Biochemist: A glutamate on one strand of Arabidopsis MLP-like protein 328 (MLP328) sits ringed by serines from our nanobody.

The target is: MATSGTYVTEVPLKGSAEKHYKRWRSENHLFPDAIGHHIQGVTIHDGEWDSHGAIKIWNYTCDGKPEVFKERREIDDENMAVTFRGLEGHVMEQLKVYDVIFQFIQKSPDDIICKITMIWEKQNDDMPEPSNYMKFVKSLAADMDDHVLKA

The starting nanobody is: AVQLQASGGGFVQPGGSLRLSCAASGFTFSDYAMGWFRQAPGKEREFVSAISWSGDSTYYADSVKGRFTISRDNSKNTVYLQMNSLRAEDTATYYCAAEEWITYSTPKEYDYWGQGTQVTVSS

A model of the two together, with the target as the first chain:
Amino acid sequence: MATSGTYVTEVPLKGSAEKHYKRWRSENHLFPDAIGHHIQGVTIHDGEWDSHGAIKIWNYTCDGKPEVFKERREIDDENMAVTFRGLEGHVMEQLKVYDVIFQFIQKSPDDIICKITMIWEKQNDDMPEPSNYMKFVKSLAADMDDHVLKA
Amino acid sequence: AVQLQASGGGFVQPGGSLRLSCAASGFTFSDYAMGWFRQAPGKEREFVSAISWSGDSTYYADSVKGRFTISRDNSKNTVYLQMNSLRAEDTATYYCAAEEWITYSTPKEYDYWGQGTQVTVSS
């Protein structure tokens, strides 16, 4: 029986990997206006919008249920990757480890992928695997695409 | 109906090679990640290799890295596993599976599973 695991997927996006990365790395305050049906708010708990090690609180709707999530981020500019390490929130009632890595990779002048890696461990054997959260973060990346292109 | 048909297994000496194929039908193959898993008698099913829907990202269990190569041909709805430098511990039933994303800690119920093909490595 699996109590921990890793999910990996790729979301095709358009435009510049650097611009998509900057949105996820540094511009989370733009998320409610861009994809407000998913993300209703993002606030800084500690640090700055663009700081490695910043702690941010997300108010979001997953499967029709409003939830709260608190994360510490790690920034890797060399690989254009940002990691959200789960600290607190509804998801942390289900999981004791919940780390999500968003990496932006330029494939051609106008085609990129967002590689999403989710590293997780259940609180206990009775908890479900976090497939609903994986579907959710895929949809965030996909729906943000249009707003980065328009900017 | 969805079908994943694995083939290409057989008996081979240590150091030998085999190429497994998994032909898919009944779903949009190019939307799915594909994986290979294996199960030896008395052991749990374990991850071997996976490939993203585009074919651009590949992943391998440490025990097979450098020896096995996964690939896919979306025009033929087929995923392949080239197995080189085979060892006795590679003996198992090999299964292909399909899912929206790659999973590689321990196997879960993938959306679709093949029936498996036997690989036996023996001198």

Structural biologist: That is target Glu10, numbering each chain sequentially rather than by an antibody scheme. CDR2 surrounds it, while CDR3 pairs with the same strand and reaches a helix. All structures and binding effects here are computed, not measured.

Biochemist: Binder Glu99 has no steady contact, and Thr106 grazes target Ala2. Is Glu99→Asp/Thr106→Ile worse at binding than the start?

Structural biologist: No, it is predicted to be equivalent, so the start stays. Asp99 finds no partner, and Ile106 only brushes target residues 3–5 and Trp120, probably burying too little to matter.

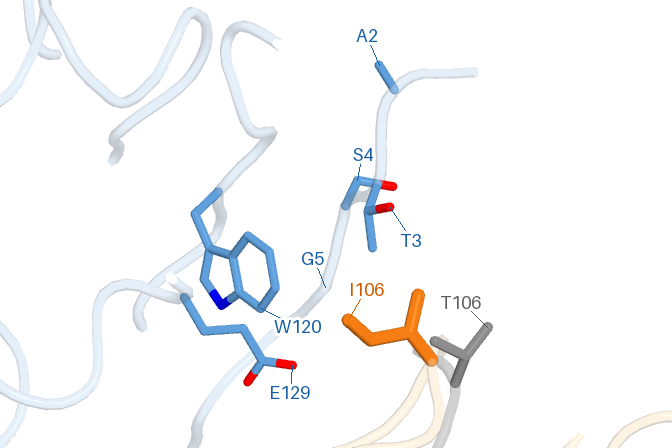
Thr106→Ile, old side chain gray and new orange, with target Ala2, Gly5 and Trp120 in blue. The close-ups each come from a single predicted structure, whose polar contacts are dashed; the discussion ignores those that don't recur across predictions.

Biochemist: Binder Trp101 lies against target Tyr7, Thr9, Ser131, Met134, Lys135 and Lys138. Does Glu99→Asp/Trp101→Phe weaken or strengthen the grip?

Structural biologist: Neither, the predicted grip is essentially unchanged, and we keep the start. Phe101 loses target Tyr7 and Lys138 but holds the rest, so a smaller aromatic ring apparently suffices.

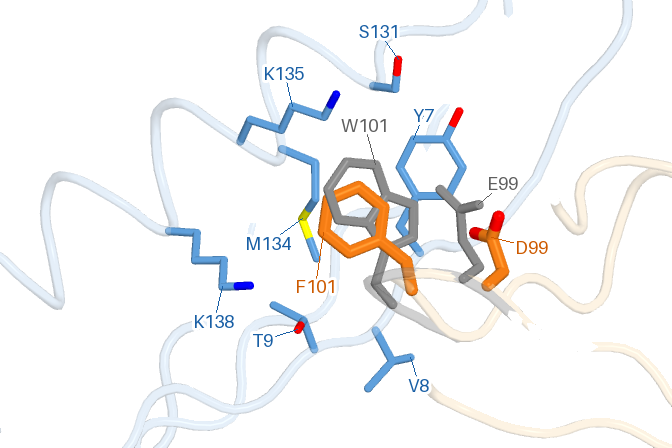
Glu99→Asp/Trp101→Phe with target Tyr7, Met134 and Lys135.

Biochemist: Binder Glu109 also lacks a steady partner. Does Glu99→Asp/Glu109→Gln enhance binding?

Structural biologist: Yes, predicted binding improves, making this the current lead. Gln109 lightly touches target Glu129, while Asp99 still touches nothing. Removing a negative charge near Glu129 plausibly helps, though the mutations come together.

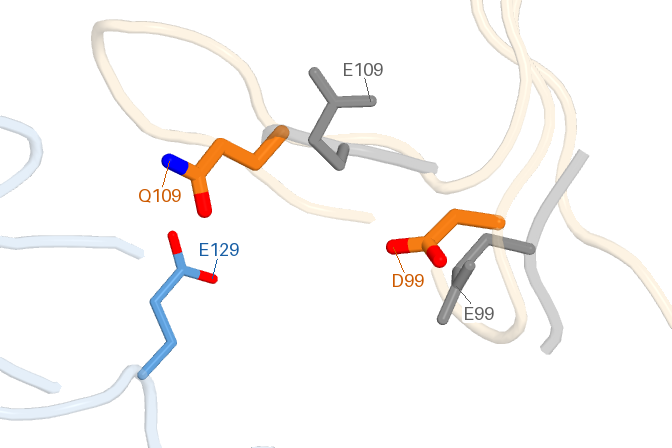
Glu99→Asp/Glu109→Gln with target Glu129.

Biochemist: Binder Trp53 rests on target Glu10 and Pro12 and hydrogen-bonds to the Glu10 backbone. Is Trp53→Tyr/Gln109→Glu worse than the current lead?

Structural biologist: Yes, it is predicted to be worse. Tyr53 keeps the packing but loses the hydrogen bond. That loss, the restored charge at 109, or both could be responsible.

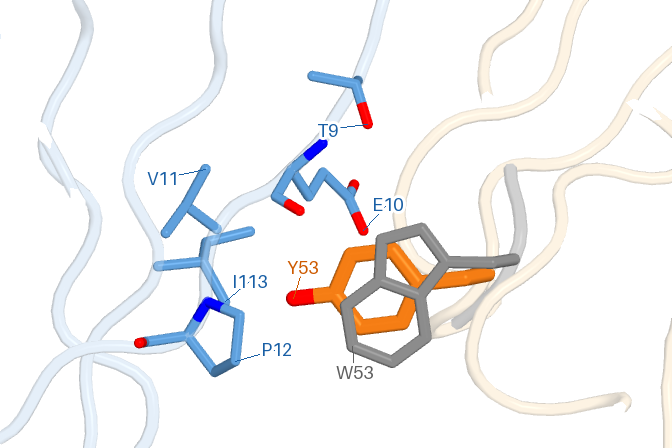
Trp53→Tyr with target Glu10 and Pro12.

Biochemist: Does Trp101→Leu/Gln109→Glu, replacing the ring between the target's strand and helix, loosen or tighten the grip?

Structural biologist: It loosens the predicted grip greatly. No reliable bound arrangement emerges, so I can only infer that leucine fills that space less well than an aromatic ring; Glu109 may contribute.

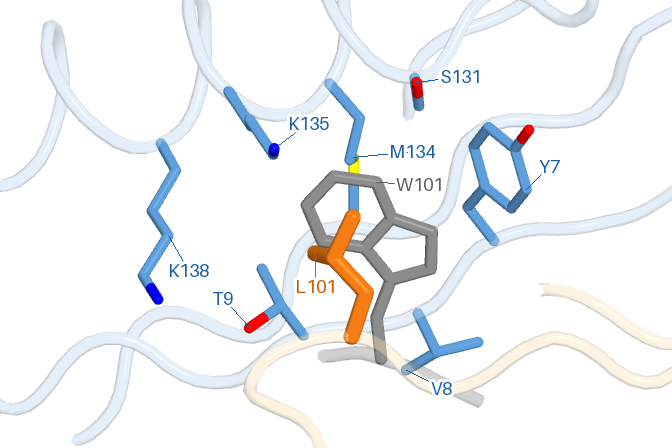
Trp101→Leu with target Tyr7, Met134 and Lys138.

Biochemist: Binder Ser57 hydrogen-bonds to target Glu10, and Thr103 leans on target Tyr7. Does Ser57→Thr/Thr103→Arg/Gln109→Glu enhance binding?

Structural biologist: No, computed binding is about the same, and the current lead stays. Thr57 keeps the bond. Arg103 hydrogen-bonds to target Tyr7 and Ser131 and forms a salt bridge with Glu129. However, binder Glu109 brings like charge beside that glutamate, and some contacts with target Thr6, Val8 and Lys115 disappear, perhaps cancelling the gains.

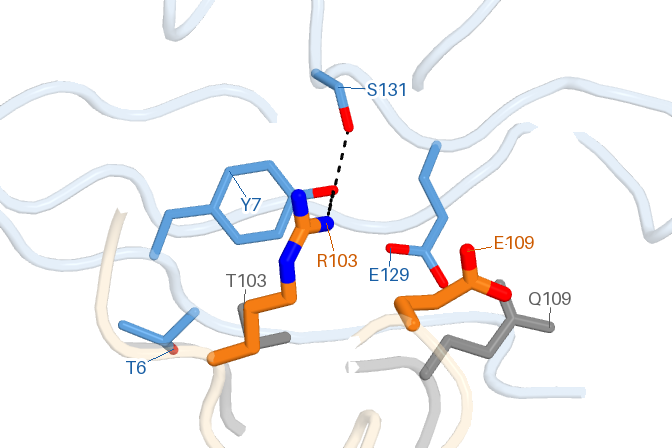
Thr103→Arg/Gln109→Glu with target Tyr7, Glu129 and Ser131.

Biochemist: Binder Glu100 skims target Thr9 and Lys135. Is Glu100→Asp/Gln109→Glu worse than the current lead?

Structural biologist: Yes, it is modelled as worse. Asp100 skims target Thr9 and Lys138, Glu109 again crowds target Glu129, and binder Tyr104 loses its backbone bond to target Thr6. Repulsion and poorer strand pairing are both plausible causes.

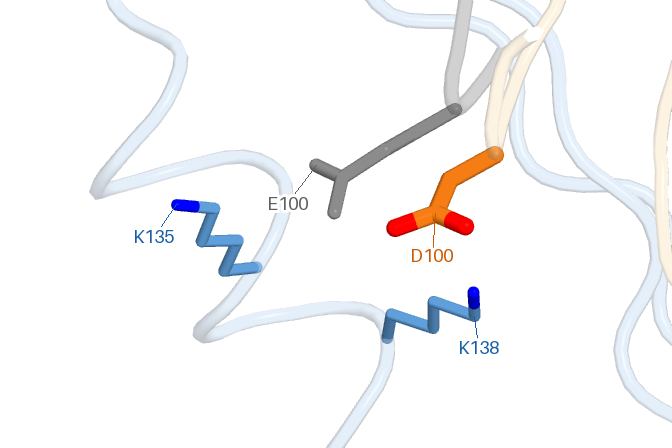
Glu100→Asp with target Lys135 and Lys138.

Biochemist: Binder Tyr104 also nestles against target Thr6, next to Thr103 on target Tyr7. Does Thr103→Arg/Tyr104→Leu weaken or strengthen the grip?

Structural biologist: It strengthens the predicted grip and becomes the current lead. Arg103 stays on target Tyr7 and bridges to Glu129, while Leu104 preserves both Thr6 contacts. The salt bridge may explain the gain, but neither mutation is tested alone.

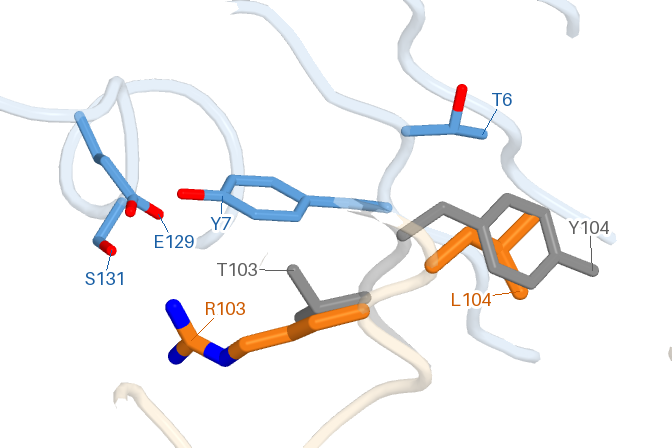
Thr103→Arg/Tyr104→Leu with target Thr6, Tyr7 and Glu129.

Biochemist: Binder Gln109 now rests against target Glu129 too. Does Arg103→Thr/Leu104→Trp/Gln109→Glu enhance binding?

Structural biologist: No, predicted binding falls sharply. The salt bridge goes, and Trp104 touches target Thr6 without the backbone bond, although Thr103 bonds to that backbone. Lost charge pairing and a bulky ring disturbing the strand may both count.

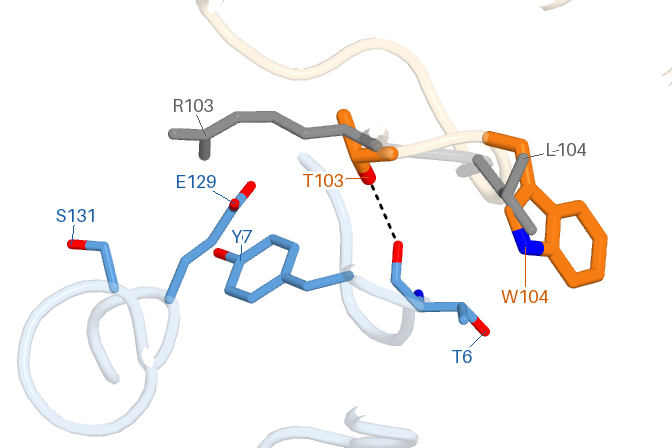
Arg103→Thr/Leu104→Trp with target Thr6, Tyr7 and Glu129.

Biochemist: Binder Ile102 meets target Val8 through packing and a backbone hydrogen bond. Is Trp53→Arg/Ser57→Asn/Trp101→Met/Ile102→Phe/Gln109→Asn, which also alters the partners of target Glu10, Glu129 and the helix, worse than the current lead?

Structural biologist: Yes, far worse by prediction, with no trustworthy placement on the target. Losing both tryptophans is a reasonable suspicion, but five simultaneous mutations prevent assigning blame.

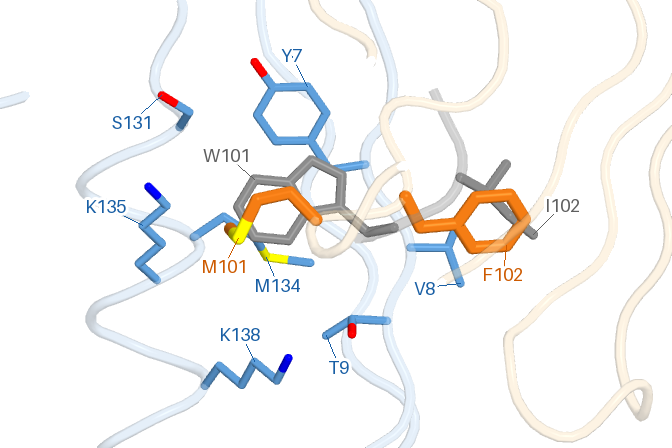
Trp101→Met/Ile102→Phe with target Val8, Met134 and Lys135.

Biochemist: In the current lead, Asp31 and Lys108 lack steady contacts, Ser57 bonds to target Glu10 and Lys115, and Ser105 brushes target Ser4 and Gly5. Does Asp31→Glu/Ser57→Thr/Ser105→Gly/Lys108→Asp/Gln109→Glu weaken or strengthen the grip?

Structural biologist: It strengthens the predicted grip greatly, and this mutant becomes the current lead. Thr57 holds target Glu10, Gly105 grazes target Ala2 and Ser4, and Glu31 and Asp108 have no steady partners. The contacts don't explain the gain: bonds to target Lys115 vanish, and Glu109 sits against target Glu129. Glycine might let the loop turn more easily.

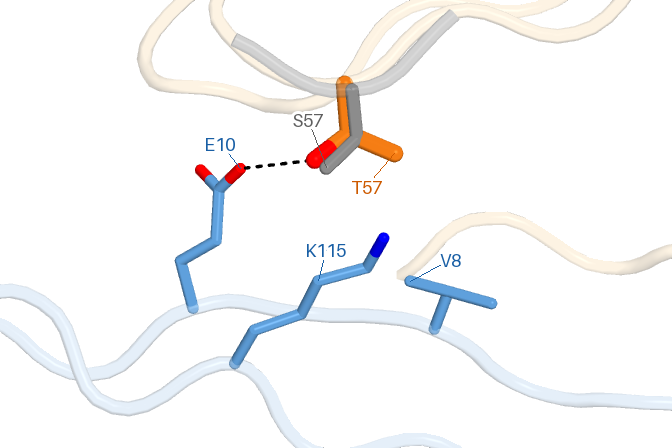
Ser57→Thr with target Val8, Glu10 and Lys115.

Biochemist: Does Ile102→Tyr alone, at the position paired with target Val8, enhance binding?

Structural biologist: No, it greatly reduces predicted binding, leaving no dependable model of the complex. Beta-branched isoleucine probably suits this strand pairing better than a large ring, consistent with the mutant carrying Phe102.

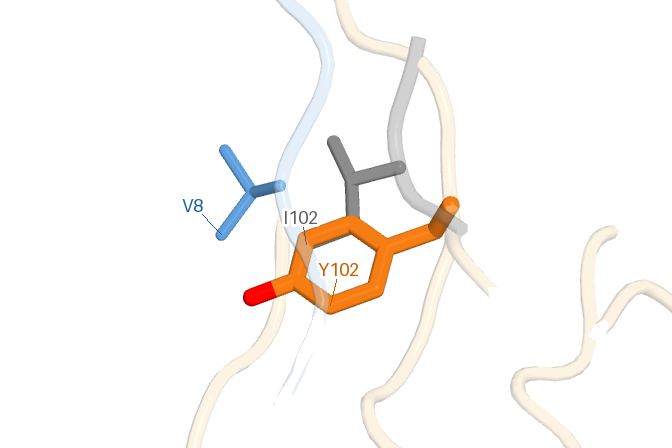
Ile102→Tyr with target Val8.

Biochemist: Binder Thr106 now contacts target Ala2, Trp120 and Glu129, sharing the last with binder Glu109. Is Thr106→Ser/Glu109→Gln worse than the current lead?

Structural biologist: No, it is computed as equivalent and isn't carried forward. Ser106 keeps target Trp120 and hydrogen-bonds to Glu129, which Gln109 still touches. Lost packing may offset the charge relief, or that charge matters little here.

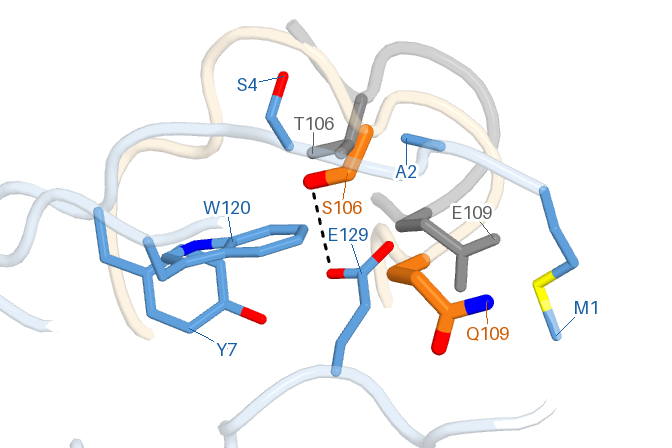
Thr106→Ser/Glu109→Gln with target Ala2, Trp120 and Glu129.

Biochemist: Binder Gly105 only skirts target Ala2 and Ser4. Does Gly105→Asn/Thr106→Ser weaken or strengthen the grip?

Structural biologist: It weakens the predicted grip slightly. Asn105 settles on target Gly5, and Ser106 bonds to target Glu129 but loses threonine's packing. Losing glycine's flexibility or that packing could explain it.

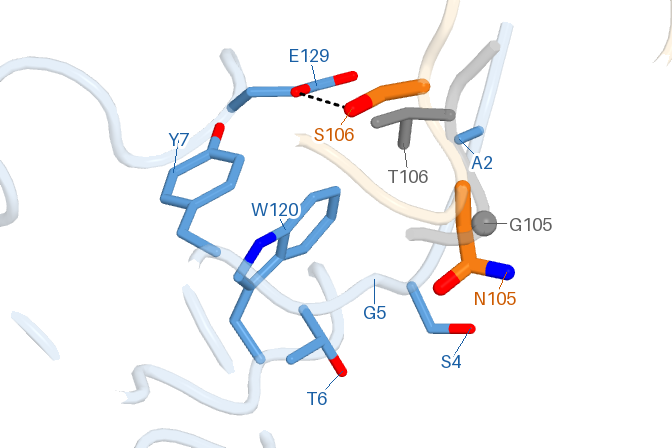
Gly105→Asn/Thr106→Ser with target Gly5, Trp120 and Glu129.

Biochemist: Which design is best overall?

Structural biologist: The current lead, carrying Asp31→Glu/Ser57→Thr/Glu99→Asp/Thr103→Arg/Tyr104→Leu/Ser105→Gly/Lys108→Asp. It is predicted to bind far better than the start, with a confidently modelled interface.

Its sequence is: AVQLQASGGGFVQPGGSLRLSCAASGFTFSEYAMGWFRQAPGKEREFVSAISWSGDTTYYADSVKGRFTISRDNSKNTVYLQMNSLRAEDTATYYCAADEWIRLGTPDEYDYWGQGTQVTVSS

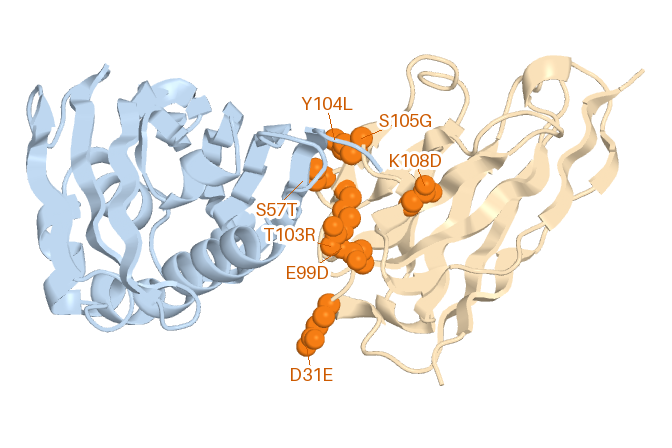
The final complex, target pale blue and binder pale orange, with side chains that differ from the start as orange spheres.

Biochemist: What does this target want from a binder?

Structural biologist: In CDR2, the predictions favor small hydroxyl side chains at 52, 54 and 57 around target Glu10, tryptophan at 53 over target Pro12, and Asp56 paired with target Lys107, though 52, 54 and 56 are never varied.

In CDR3, they favor an aromatic at 101 against the helix, with Ile102 and Leu104 backbone-paired to target Val8 and Thr6. Arginine at 103 complements target Glu129, and Gly105 and Thr106 appear to suit the target's N-terminus. Position 109 can be glutamine or glutamate, depending on its neighbours. They argue most directly against tyrosine at 102 and, from combined mutants only, against nonaromatic residues at 101, tryptophan at 104 and replacing Trp53.